A nanobody against an HTH cro/C1-type domain-containing protein

The starting design was a nanobody modelled against an HTH cro/C1-type domain-containing protein, with CDR1 and CDR2 resting on a target helix and CDR3 running along a target strand. Nothing was tested at the bench, so the structures and all effects on binding are a model's predictions.

Target sequence: MENKHIGSNFDDFLAEEALLEDAMATAMKRVIAWQIEQEMKAQKLSKTAMATKMHTSRAALNRLLDATDTSLTLTTLASAAAALGKRVRVELVV

Starting nanobody: QVQLQESGGGLVQPGGSLRLSCAASGSISSIGLNGWYRQDPGKGRELVALIDMFGIIEYAGSVKGRFTISRDNAKNTVYLEMSSLKPEDTAVYYCNALEVGSGLNLKLFWGQGTQVTVSS

Here is the predicted structure of the unmutated complex.
């Protein structure tokens, strides 16, 4: 087991790994946000109607649908799915 | 159901190059995200590179400038071009894919891995 505070090279390695893990989470959230927008279009829901169903503002919905937004949470995604009458289903398949 | 198969691993000298392939087969919808990971003995699995359906690419700092991820949508195949290989790149390399189905269904598939050994 390595000491987490040994030298700058070790600190640089940990920072790079943390950033890469954040990039993976962000990429998955981008895909899910895209799916939500496709489902809104399939149900012919306006952003105003969708925001009302989610009990949120239209501005907050626009941030949810912005692929560059890094603040997206699973709670927000679940709320959006519920407003569409859906559940986010993630299956780990070997 | 999607199955992933890695190929292209092997034994190579330091400074050498390898090209890994990860081919998806079976009943395939859209793939939203592909990643390459590696695992050293005694360590956890680490992300090496990823590419999403929007073309956004990220690399681990340790491989930037040496590795290139790319995707051929017509073949449902993702590649990892590895150059300037070092002994510390020795690992089992795994690919994964996030399949995007209808509705809000997501499936994460993993390959079985391919060994890369960089040794003189």
């Amino acid at each position: 087991m390595e000491n987490k505070h040994i030298g700058s090279n070790f600190d640089d390695f940990l920072a790079e790994e943390a950033l890469l893990e954040d990039a993976m989470a962000t990429a998955m959230k981008r895909v899910i946000a895209w799916q939500i927008e496709q489902e809104m279009k399939a149900q012919k829901l306006s952003k105003t109607a969708m925001a009302t169903k989610m009990h949120t503002s239209r501005a907050a919905l626009n941030r949810l649908l912005d692929a560059t937004d890094t603040s997206l949470t699973l709670t927000t995604l679940a709320s959006a799915a519920a407003a569409l009458g859906k559940r986010v289903r993630v299956e780990l398949v070997v | 159901q999607v199955q992933l198969q890695e190929s292209g691993g092997g034994l190579v000298q330091p400074g050498g190059s390898l090209r890994l392939s990860c081919a998806a087969s079976g009943s395939i919808s859209s793939i939203g995200l592909n990643g390459w990971y590696r695992q050293d003995p005694g360590k956890g699995r680490e992300l090496v590179a990823l590419i999403d359906m929007f073309g956004i690419i990220e690399y681990a700092g340790s491989v930037k400038g040496r590795f290139t991820i790319s995707r051929d949508n017509a073949k449902n195949t993702v590649y990892l071009e590895m150059s300037s290989l070092k002994p510390e790149d020795t690992a089992v390399y795994y690919c994964n894919a996030l399949e995007v189905g209808s509705g809000l269904n997501l499936k994460l598939f993993w390959g079985q891995g391919t060994q890369v050994t960089v040794s003189s």

Residues are numbered sequentially along each chain, without an antibody numbering scheme. On the helix, the nanobody's L33 and L50 covered the target's A23, M24 and A27, its M53 and F54 lay against W34, and its D52 formed a salt bridge with R30. In CDR3, L104, L106 and L108 made backbone hydrogen bonds to the target's R89, E91 and V93. Every substitution below was made in the nanobody and judged against the current lead, the best design up to that point.

The first mutant, L106->N in CDR3, had a positive predicted effect and became the current lead. Leucine had packed against the target's I32, Q35 and V90. Asparagine gave up I32 but still touched V90, kept the backbone pairing with R89 and E91, and added hydrogen bonds to Q35 and the backbone of R89. An amide probably suits this spot because polar partners lie within reach on both helix and strand.

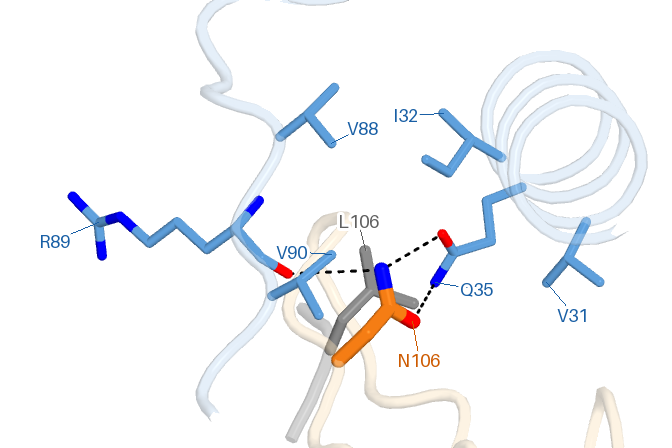
L106->N near the target's I32, Q35, R89 and V90, with the old side chain gray, the new one orange and target residues blue. Dashes in these pictures mark polar contacts in a single prediction; only those that persist from model to model count as bonds in the text.

G32->A in CDR1 left the score essentially unchanged. Glycine had only grazed the target's V31, and the new methyl group packed against it. However, the nanobody's M53 lost V31 and its G101 lost a backbone hydrogen bond to Q35, so the gain may have been offset.

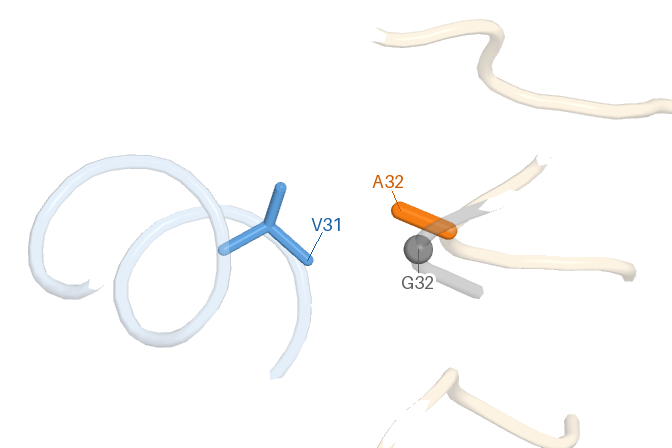
G32->A beside the target's V31.

M53->V in CDR2 was inferior by the score. Methionine had spanned the target's V31 and W34, whereas valine reached only W34, although the neighbouring F54 picked up the target's A67. A short side chain branched close to the backbone may fit this surface less well, but the loss of V31 is a doubtful explanation, since the previous mutant had tolerated it.

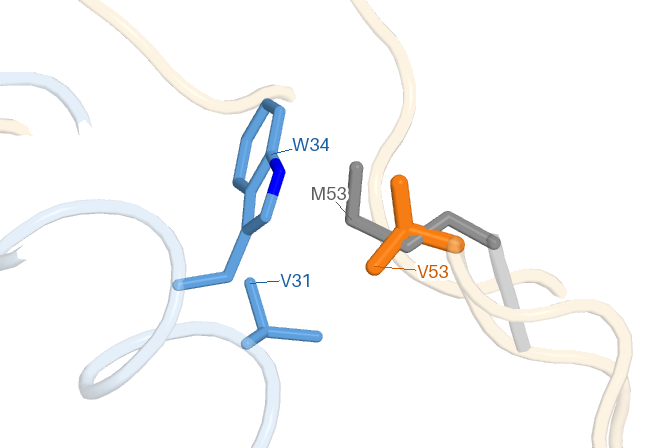
M53->V with the target's V31 and W34.

L108->I in CDR3 was predicted to be neutral. The side chain traded the target's F13 for V90 and L92, while the backbone bonds to E91 and V93 held. With the strand pairing intact, either hydrophobic isomer seemed to serve.

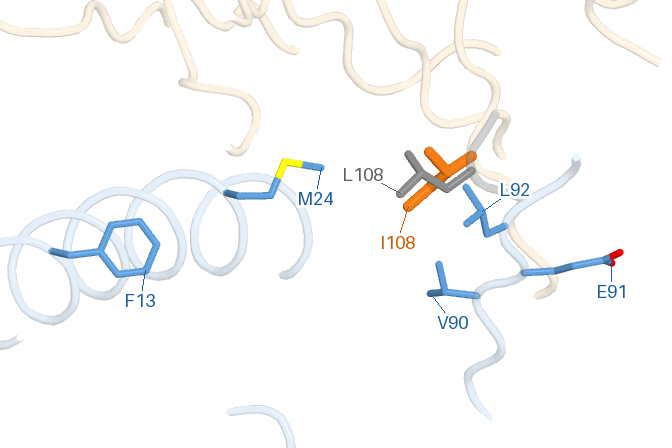
L108->I among the target's F13, V90, E91 and L92.

F54->I in CDR2 was expected to hurt. The phenyl ring had packed against the target's R30 and W34, while isoleucine lost both and merely brushed A67. A new contact between the nanobody's L33 and the target's M28 did not compensate. A flat ring is probably a better partner for arginine and tryptophan than a compact aliphatic group.

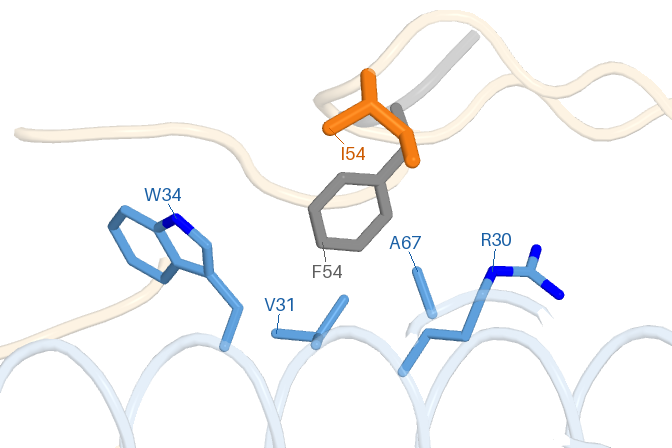
F54->I near the target's R30, W34 and A67.

G103->D in CDR3 made no clear difference to the score. Glycine had hardly touched the target's K86 and R87, and aspartate packed against K86 and formed a salt bridge with it. An ion pair at the edge of an interface competes with water, which may be why this one earned so little.

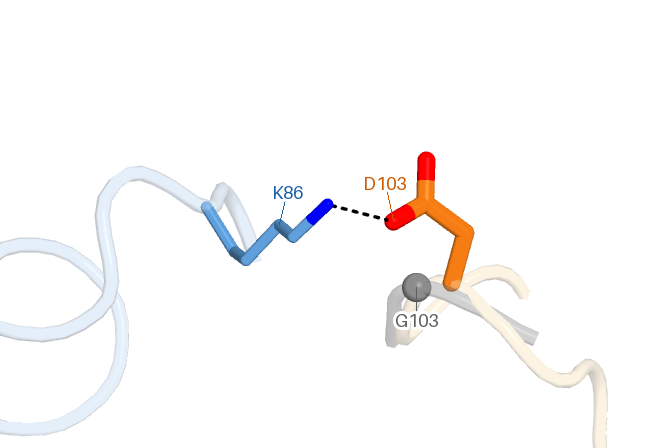
G103->D next to the target's K86.

With L33->Y in CDR1, the score again stayed about level. Leucine had covered the target's M24 and A27, and tyrosine shifted to A27 and M28. Around it, the nanobody's Y37 took up M24, L50 moved from A23 to A27, F54 reached A67 and M53 lost V31. The surface appeared to absorb the larger ring by redistributing contacts.

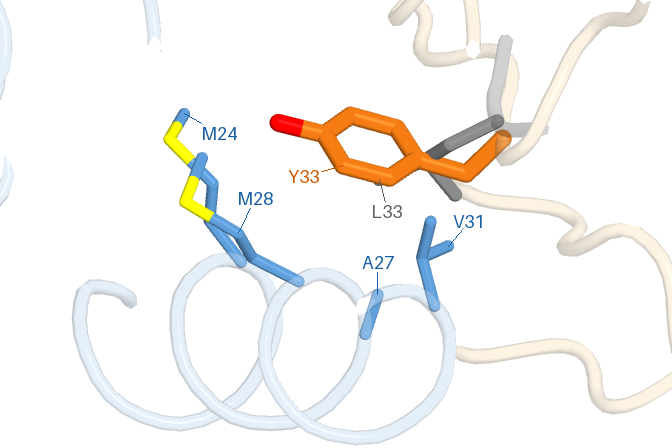
L33->Y facing the target's M24, A27 and M28.

F109->V in CDR3 had a negligible predicted effect. Both side chains packed against the target's V93, so a small hydrophobic group seemed sufficient at this end of the strand.

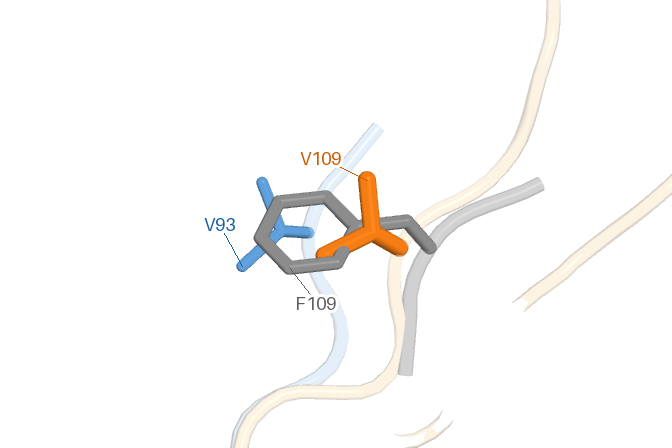
F109->V beside the target's V93.

For D52->W in CDR2, the predicted effect was strongly negative. Tryptophan packed against the target's R30 and V31 but could not replace the salt bridge to R30. Nearby, the nanobody's L50 lost A23, M53 lost V31 and F54 lost R30. The missing charge was a likely cause, perhaps compounded by the bulk of the indole.

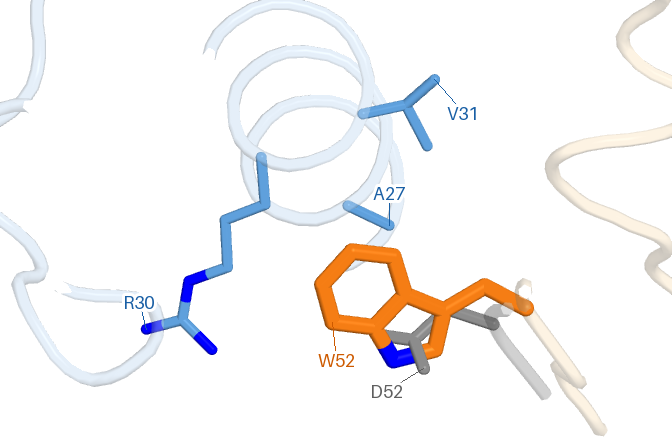
D52->W with the target's A27, R30 and V31.

L104->G in CDR3 scored as inferior to the current lead. Leucine had nestled among the target's Q35, I36, A81, K86 and V88, with its backbone bonded to R89. Glycine lost that packing and the bond, barely reaching Q35, R87 and R89, and the nanobody's M53 also came off V31. The leucine probably anchored the loop between helix and strand.

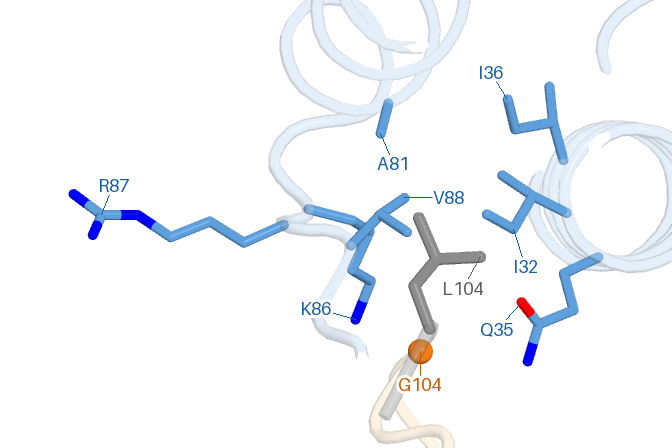
L104->G among the target's Q35, I36, A81, K86 and V88.

V100->A in CDR3 was expected to help, and it joined N106 in the current lead. Alanine packed against the target's Q35 just as valine had. Elsewhere, the nanobody's L50 lost A23, its M53 lost V31, and its E46 came close to the like-charged E17 of the target. These contacts do not explain the improvement.

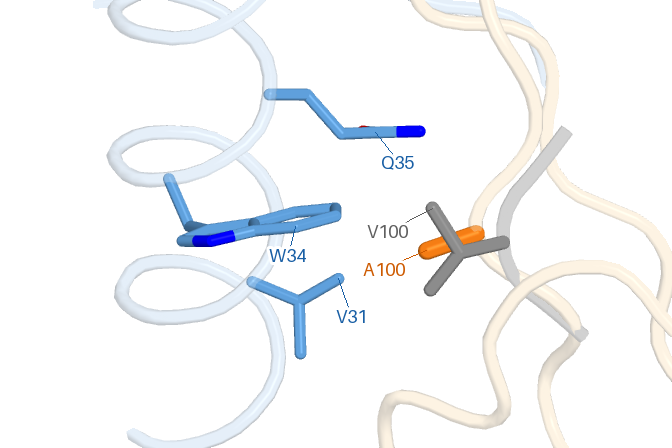
V100->A near the target's V31, W34 and Q35.

E58->D in CDR2 was neither superior nor inferior by the score. The shorter acid still touched the target's A23. The nanobody's L50 regained A23, its N105 made a backbone hydrogen bond to Q35, and its E46 moved clear of E17. These changes looked favourable, yet brought no net predicted benefit.

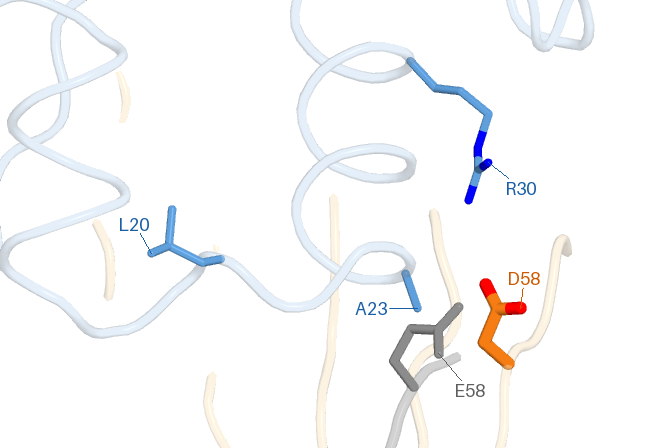
E58->D with the target's L20, A23 and R30.

L50->R in CDR2 was expected to hurt badly. Leucine had packed against the target's M24, and with arginine the model could not settle on a reliable complex, leaving no new contacts to interpret. A long, charged side chain was presumably hard to accommodate against this hydrophobic part of the helix.

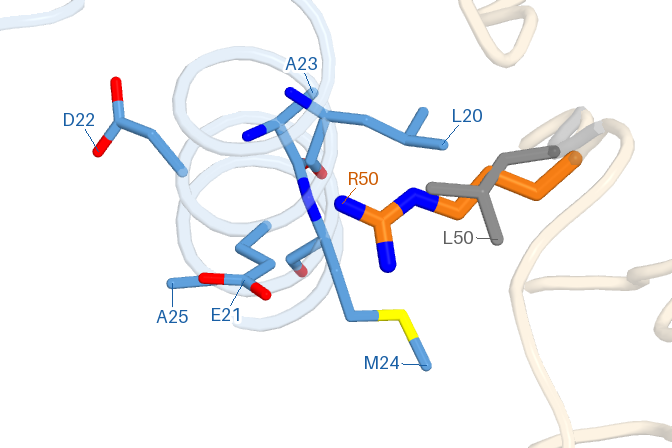
L50->R, laid onto the earlier design's pose, with the target's L20, A23 and M24.

M53->L in CDR2 scored on a par with the current lead. Methionine by then touched only the target's W34, while leucine reached both V31 and W34, and the nanobody's L50 recovered A23. Taken with the valine mutant, this suggests that the position prefers a longer hydrophobic side chain without branching next to the backbone, and that touching V31 is not decisive.

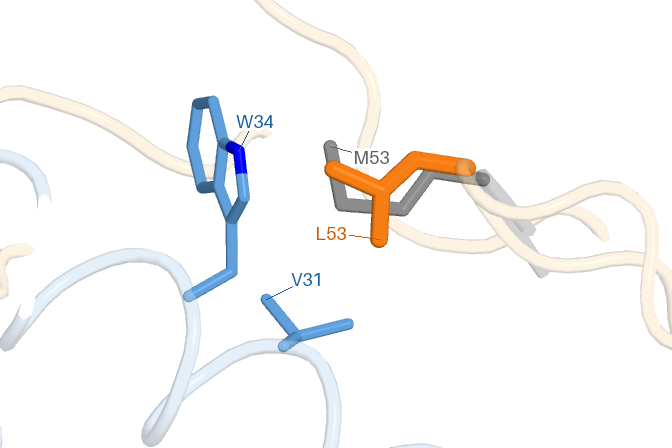
M53->L against the target's V31 and W34.

D52->N in CDR2 was far inferior by the score. Aspartate had paired with the target's R30, and the asparagine mutant could not be placed on the target with any confidence. Asparagine is nearly the same size but uncharged, so this result, alongside the tryptophan mutant, pointed to the negative charge as the important feature.

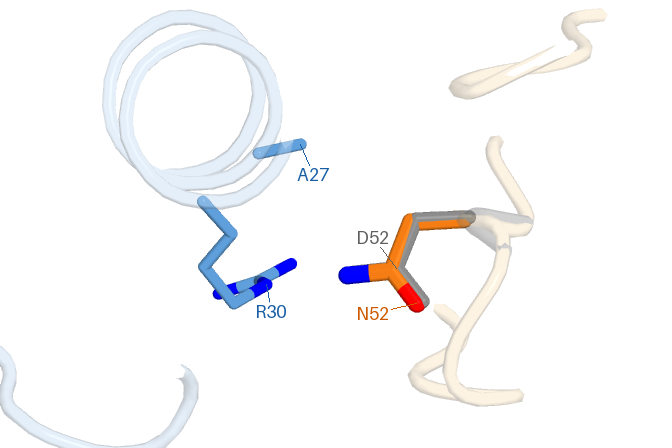
D52->N, laid onto the earlier design's pose, near the target's A27 and R30.

Y59->F in CDR2 produced no appreciable predicted effect. Tyrosine had only skimmed the target's L20, and phenylalanine made no consistent contact. Elsewhere, the nanobody's Q1 reached V93, L50 regained A23, L47 lost L20 and E46 left the vicinity of E17. The hydroxyl seemed dispensable at this peripheral position.

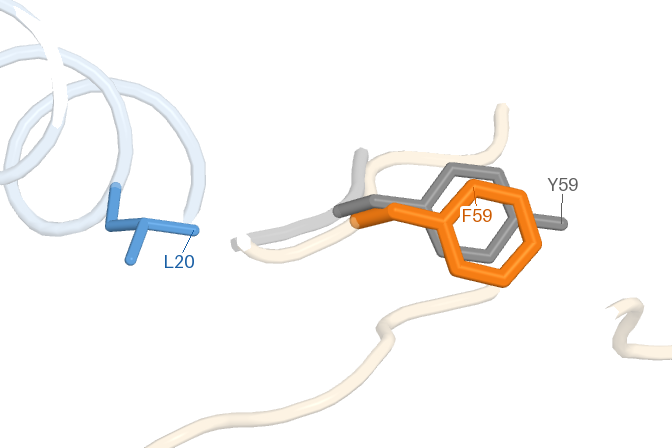
Y59->F near the target's L20.

L104->S in CDR3 had a large negative predicted effect. Serine kept the backbone bond to the target's R89 and the contact with V88 but lost Q35, A81 and K86, and the return of the nanobody's L50 to A23 did not make up for it. Since both glycine and serine fared poorly, the leucine's hydrophobic bulk probably mattered beyond the backbone pairing.

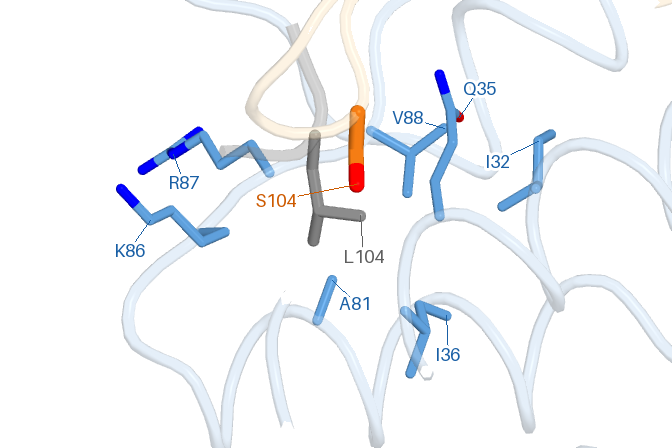
L104->S among the target's Q35, A81, K86, V88 and R89.

The best design overall was L106->N + V100->A. It was superior to the start by the score, and its interface was predicted with moderate confidence.

Final nanobody: QVQLQESGGGLVQPGGSLRLSCAASGSISSIGLNGWYRQDPGKGRELVALIDMFGIIEYAGSVKGRFTISRDNAKNTVYLEMSSLKPEDTAVYYCNALEAGSGLNNKLFWGQGTQVTVSS

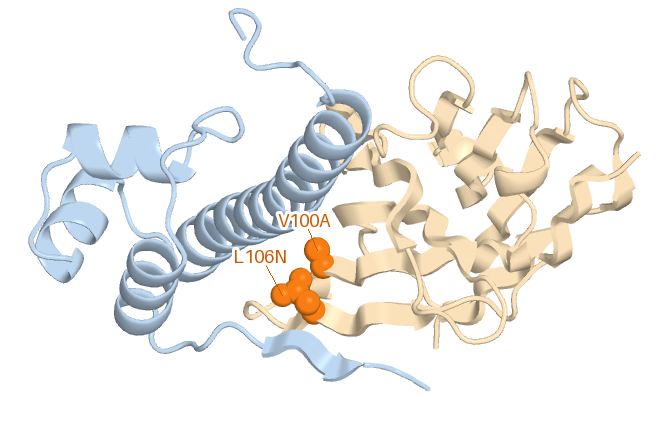
The whole final complex, with the target pale blue, the nanobody pale orange and the side chains of the L106->N and V100->A substitutions as orange spheres.

On the target's helix, the predictions favor a binder with aspartate at position 52 to pair with R30, an aromatic ring at 54 against R30 and W34, methionine or leucine at 53 against W34, and leucine at 50 over M24. Along the strand, they favor keeping the CDR3 backbone paired with R89, E91 and V93, with a bulky hydrophobic side chain at 104 tucked among Q35, A81 and V88. Asparagine at 106, hydrogen-bonded to Q35 and the R89 backbone, was preferred to leucine, and alanine at 100 to valine.

Binder positions 32, 33, 58, 59, 103, 108 and 109 each tolerated the one substitution tried, though extra contacts there brought no predicted gain. The changes to avoid, according to the predictions, are shrinking 104, swapping the ring at 54 for isoleucine, putting valine at 53 or arginine at 50, and removing the negative charge at 52.